The target is a PTS sugar transporter from Brevibacterium.

Target sequence: MDKAEQIVAGLGGADNIEDIEACITRLRVEITDGSQVDEAALKAAGAFGVVSQGEIVQVVVGPEADILVDDIKDLLP

Starting minibinder: NKLERAYDFVYRMIELVLRLLEAAGSEENRRKIAIAKDFREILRMMRAKGKSFEDAERLAEGFERSLGLSEEQQEEYERRVKALQ

Modelled complex:
């Protein structure tokens, strides 16, 4: 499973992602159901950090965050 | 305590890198400065959320991997990091 697929799974699947954008080194993700977010899975996918506040989850992935967001968007409906 | 020492150490690592990059003043360093400032904000958020000692260490690894410091910058960085310990 490639990195984009692993991150989508760790975020609770494509249906759990309302919106996603890149911010320098982070994915900024708007989540429907926070209980479905699997922080350990995100770290296993290579995330250097995960920070949640309300419905927003920020996943630290490094300077190629924008490329990764593009790959993730291809997996969303 | 061990947790606070870990966060303080990572904060100082980031601040050290910022001083090194800002002193050089080149266009090449603008992106690296932005990356370092981004990691500093992330560290502050993680600390406020009470993230673990291991989380701080993982973030520090990500920080070091994200910068792409020159050999000279890396040597100076490593020298100064050792002095912090």
């Amino acid at each position: 499973m490639d990195k984009a697929e692993q991150i989508v799974a760790g975020l609770g699947g494509a249906d759990n992602i309302e919106d996603i954008e890149a911010c320098i080194t982070r994915l900024r993700v708007e989540i429907t159901d926070g209980s479905q977010v699997d922080e350990a899975a995100l770290k296993a996918a290579g995330a250097f950090g995960v920070v949640s506040q309300g419905e927003i989850v920020q996943v630290v992935v490094g300077p190629e965050a924008d490329i990764l967001v593009d790959d993730i968007k291809d997996l969303l409906p | 305590n061990k947790l606070e020492r870990a966060y303080d150490f990572v904060y100082r690592m980031i601040e050290l890198v910022l001083r090194l990059l800002e002193a050089a003043g080149s266009e090449e360093n603008r992106r690296k400065i932005a990356i370092a400032k981004d990691f500093r904000e992330i560290l502050r958020m993680m600390r406020a959320k009470g993230k673990s000692f291991e989380d701080a260490e993982r973030l520090a690894e990500g920080f070091e991997r994200s910068l792409g410091l020159s050999e000279e910058q890396q040597e100076e960085y490593e020298r100064r990091v050792k002095a912090l310990q």

Every structure and effect on binding described here is computed rather than measured.

Trial 1. Is the binder's A34->M + S66->I variant predicted to hold the target more tightly than the starting design?

Prediction: No; binding is far weaker. Binder M34, on helix 2, rests against target I24, which alanine only grazes. On helix 3, binder I66 keeps serine's contact with target P63 and adds target F48. These added contacts do not explain the loss.

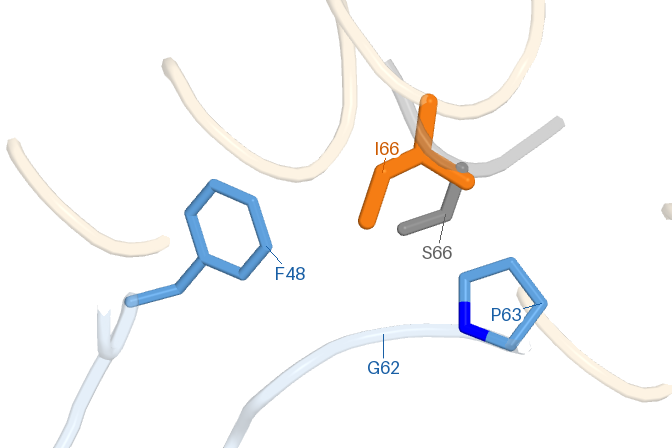
Binder S66->I beside target F48, G62 and P63, with the old side chain gray, the new one orange and target residues blue. Throughout, dashed lines are the polar contacts of just the one model drawn; a bond that most other predictions lack is treated as absent in the text.

Trial 2. Should G62->D + S66->A go into the affinity-maturation round?

Prediction: No; the pair seems to undermine binding severely. In the starting helix 3, binder G62 brushes target F48 and binder S66 lies against target P63. The variant cannot be placed reliably on the target. A charged aspartate may fit poorly beside the aromatic ring, but its effect cannot be separated from the alanine's.

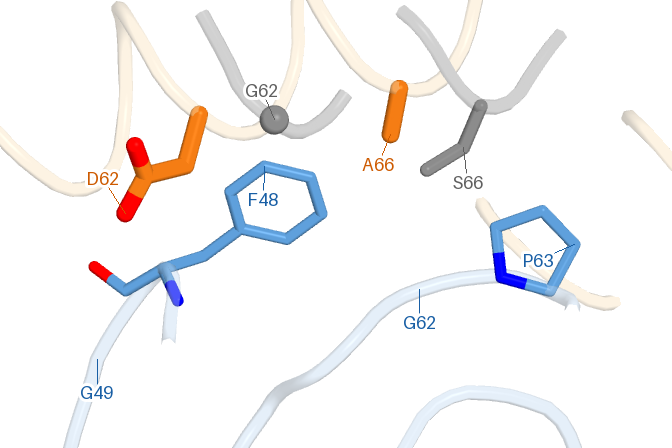
Binder G62->D + S66->A near target F48, G49, G62 and P63.

Trial 3. Is F39->K + L59->H a gain or a loss for binding?

Prediction: Seemingly a large loss. Binder F39 on helix 2 and L59 on helix 3 both press on target V60, and F39 also meets target T25. The variant has no dependable binding arrangement, plausibly because charged and polar groups are costly to bury against valine.

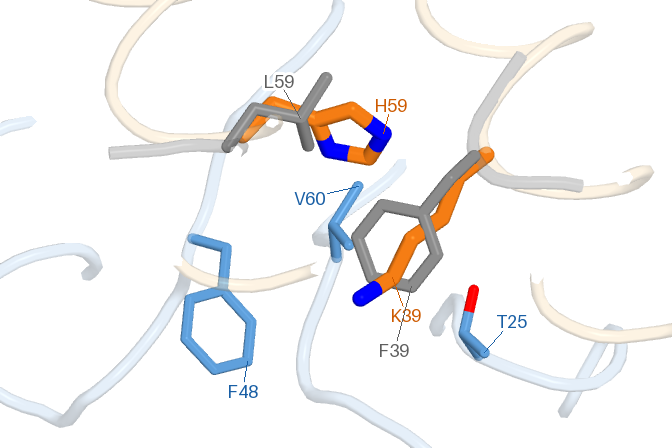
Binder F39->K + L59->H with target T25, F48 and V60.

Trial 4. Is the interaction likely to be reinforced by D55->E + S66->P?

Prediction: No, likely greatly undermined. On helix 3, binder D55 originally forms a salt bridge with target K43, while binder S66 touches target P63. How the variant docks is uncertain. Glutamate preserves the charge, so helix-disrupting proline is the likelier culprit, although neither is tried alone.

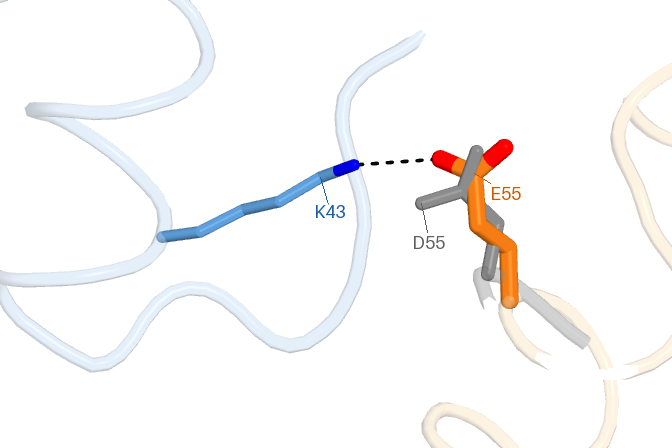
Binder D55->E beside target K43.

Trial 5. What is the expected effect of A34->K + A56->V on binding?

Prediction: It is expected to enhance binding, and this variant becomes the current lead. Binder K34 on helix 2 only grazes target I24, as alanine does, and binder position 56 on helix 3 has no lasting target contact in either form. The contacts leave the gain unexplained; altered surface charge or packing within the binder might contribute.

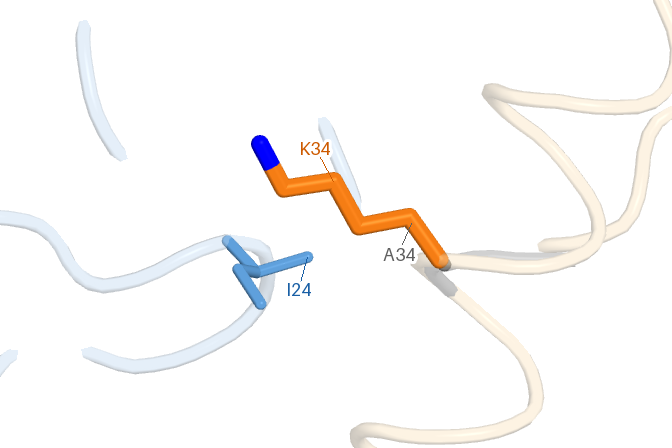
Binder A34->K beside target I24.

Trial 6. What does K51->M + D55->N do to affinity for the target?

Prediction: It reduces it. Binder K51, in the loop between helices 2 and 3, forms a salt bridge with target E39 and a hydrogen bond to the backbone of target V50; methionine keeps neither. Binder N55 replaces the salt bridge to target K43 with a hydrogen bond. The lost charge pairing apparently outweighs the hydrogen bonds that binder R58 gains to the backbone of target K43 and A47.

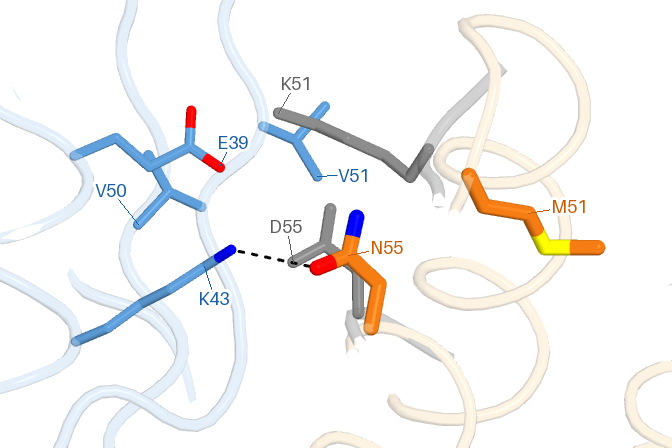
Binder K51->M + D55->N with target E39, K43, V50 and V51.

Trial 7. Does the L20->E + K49->L variant bind more tightly than the current lead?

Prediction: Yes, it binds more tightly and becomes the current lead, retaining K34 and V56. On helix 2, binder position 49 trades a hydrogen bond to the backbone of target S52 for packing against target V51, which binder M45 now touches too. Binder position 20, on helix 1, makes no persistent target contact before or after. A small hydrophobic cluster is thus a plausible cause, though the leucine is not tested separately.

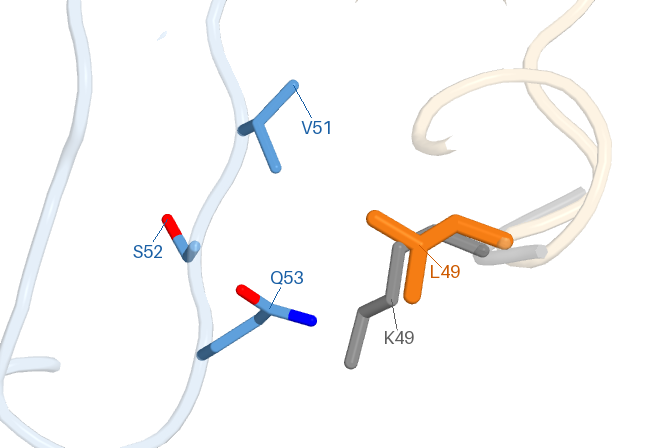
Binder K49->L near target V51, S52 and Q53.

Trial 8. Should D38->V + M45->H be taken into affinity maturation?

Prediction: No; the pair seems to weaken binding sharply. Binder D38, on helix 2, lies against target I24, hydrogen-bonds to the side chain and backbone of target T25, and forms a salt bridge with target R26. Valine touches target I24 and R26 but cannot make those polar bonds, which probably drives the loss. Binder H45 keeps target V51 and adds a hydrogen bond to target Q58. Meanwhile binder I42 shifts from target R26 to Q58, and binder L59 and S66 lose target V60 and P63, respectively.

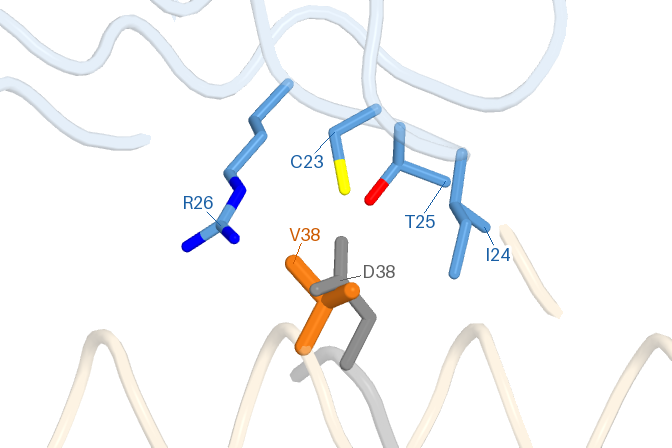
Binder D38->V with target C23, I24, T25 and R26.

Trial 9. Does M45->Y + R58->Y amount to a gain or a loss for binding?

Prediction: Seemingly a loss. Where binder M45 sits against target V51, tyrosine merely skims target R26, V51 and Q58. On helix 3, binder Y58 still rests on target K43, but lacks arginine's hydrogen bond to that residue's backbone and its contact with target F48. Rigid rings may follow these surfaces less well than flexible chains.

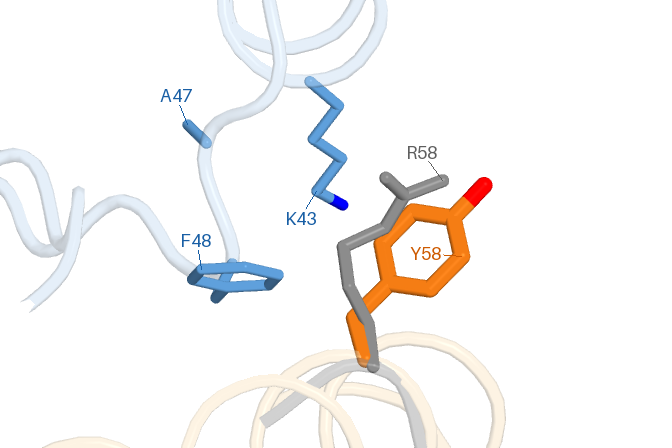
Binder R58->Y near target K43, A47 and F48.

Trial 10. Is A6->V + F39->Y likely to reinforce the interaction?

Prediction: No, it is likely left about as is, and the current lead stays. Binder position 6, on helix 1, has no stable target contact with either side chain. Binder Y39 covers target T25 and V60 as phenylalanine does, suggesting that the ring does the work and the hydroxyl is tolerated.

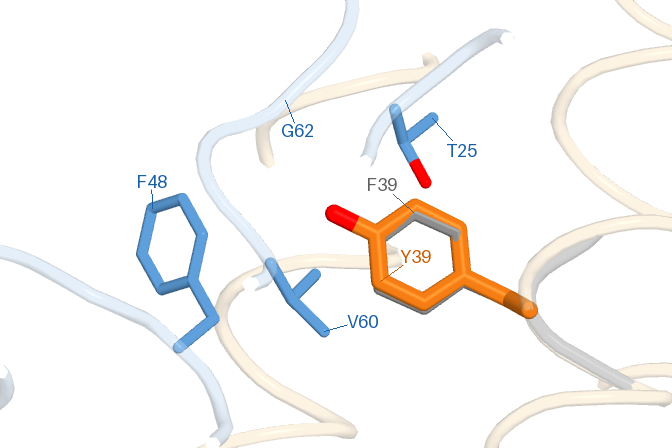
Binder F39->Y with target T25, F48, V60 and G62.

Trial 11. What effect is D38->H + R65->K expected to have on binding?

Prediction: It is expected to diminish binding greatly. Binder H38 still meets target I24, but the hydrogen bonds to target T25 vanish and the salt bridge to target R26 becomes a hydrogen bond. Binder K65, on helix 3, preserves contact with target F48, so the missing carboxylate is the likelier cause. Binder I42 also loses target R26, and binder L59 loses both target V60 and a backbone-to-backbone hydrogen bond with target F48.

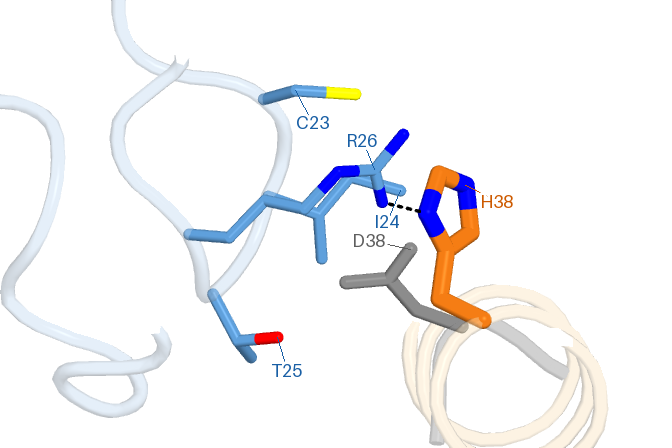
Binder D38->H with target C23, I24, T25 and R26.

Trial 12. What does K34->Q + I35->M do to affinity?

Prediction: It leaves it essentially alone, and neither substitution is kept. On helix 2, binder M35 spans target T25 and P63 just as isoleucine does, consistent with one hydrophobic chain standing in for another. Binder Q34 settles against target I24 while binder S66 loses target P63, changes that may be minor or may cancel.

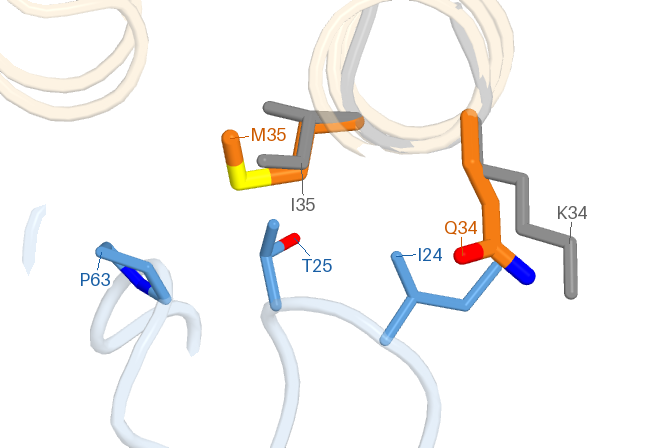
Binder K34->Q + I35->M near target I24, T25 and P63.

Trial 13. Does the I35->L + R65->L variant bind the target more tightly than the current lead?

Prediction: No; binding is weaker. Binder L35 keeps target P63 but loses target T25, while binder L65 still touches target F48. Binder L59 loses target V60, although binder K34 and D38 gain packing against target I24 and T25, respectively. Leucine's branching may suit position 35 poorly, but removing the arginine could also matter.

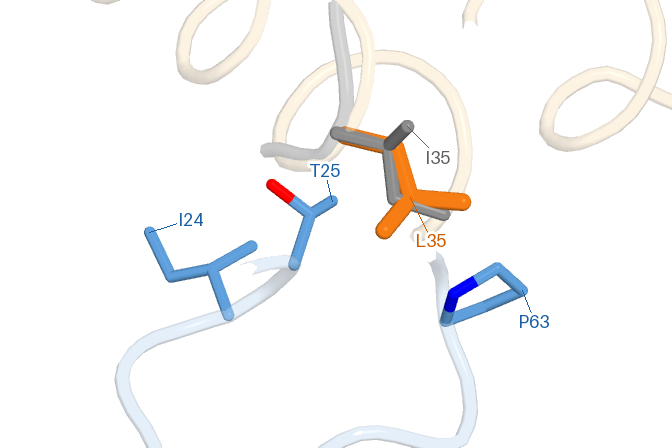
Binder I35->L near target I24, T25 and P63.

Trial 14. Does L49->N + R58->K belong in the affinity-maturation round?

Prediction: No; it seems to undermine binding. Polar binder N49 only brushes target V51 and S52, giving up leucine's hydrophobic fit against the valine. Binder K58 retains target F48 but loses the packing and backbone hydrogen bond with target K43. Positive charge alone may not replace arginine's guanidinium group, though either substitution could account for the decline.

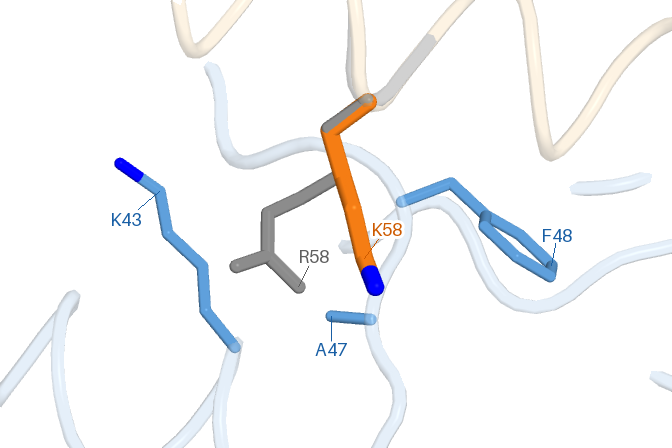
Binder R58->K near target K43, A47 and F48.

Trial 15. Is R31->Y + I35->Y a gain or a loss for binding?

Prediction: Seemingly neither, so the current lead stands. On helix 2, binder R31 only grazes target P63 in the current lead, so little is probably lost when tyrosine makes no lasting contact. Binder Y35 maintains target T25 and P63 and reaches target I24, suggesting room for a larger side chain.

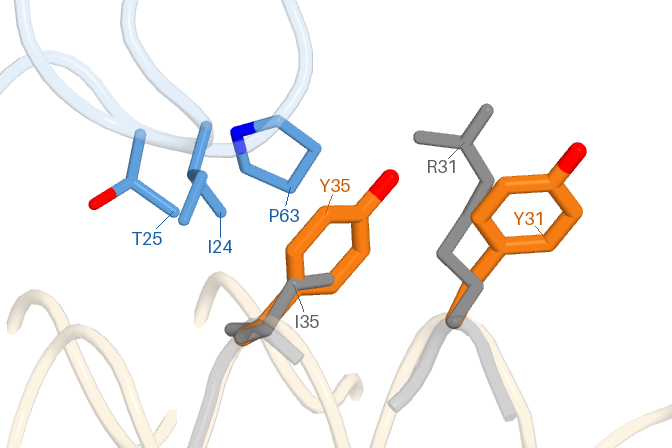
Binder R31->Y + I35->Y with target I24, T25 and P63.

Trial 16. Is the interaction likely to be strengthened by K51->V + R58->G?

Prediction: No, likely undermined. Binder V51 cannot reproduce lysine's salt bridge to target E39 or its hydrogen bond to the backbone of target V50. Binder G58, lacking a side chain, lets go of target K43 and scarcely reaches target F48. New contacts from binder K34, M46 and L49 to target I24, V51 and Q53, respectively, apparently fail to compensate.

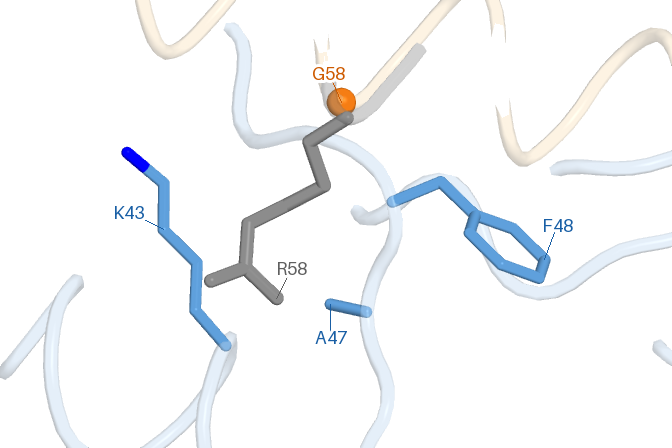
Binder R58->G near target K43, A47 and F48.

The best design overall comes from trial 7 and carries L20->E + A34->K + K49->L + A56->V. It is predicted to bind far better than the starting design, with a confidently modelled interface.

Final sequence: NKLERAYDFVYRMIELVLRELEAAGSEENRRKIKIAKDFREILRMMRALGKSFEDVERLAEGFERSLGLSEEQQEEYERRVKALQ

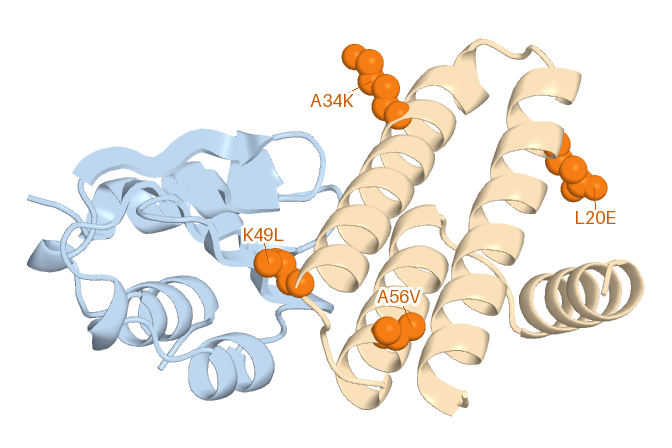
The whole final complex, with the target pale blue, the binder pale orange and side chains that differ from the start as orange spheres.

What does this target want from a binder? The predictions favor an interface on helices 2 and 3, with aspartate at binder position 38 to engage target T25 and R26. They also favor complementary charges, binder K51 facing target E39 and binder D55 facing target K43, and arginine at binder position 58 to span target K43 and F48. Because substitutions come in pairs, these individual preferences are inferences.

The favored nonpolar surface places binder F39, I42 and L59 around target V60, and binder M45 and L49 against target V51. Tyrosine appears acceptable at binder position 39, as do isoleucine, methionine and tyrosine at binder position 35, all of which reach both target T25 and P63.

The predictions argue against removing the salt bridges, replacing binder R58, or putting polar groups into the hydrophobic patches. Binder G62 and S66 are also safest left alone, since every variant that alters them fares far worse. Extra contacts elsewhere do not, in these predictions, make up for losing well-matched polar bonds.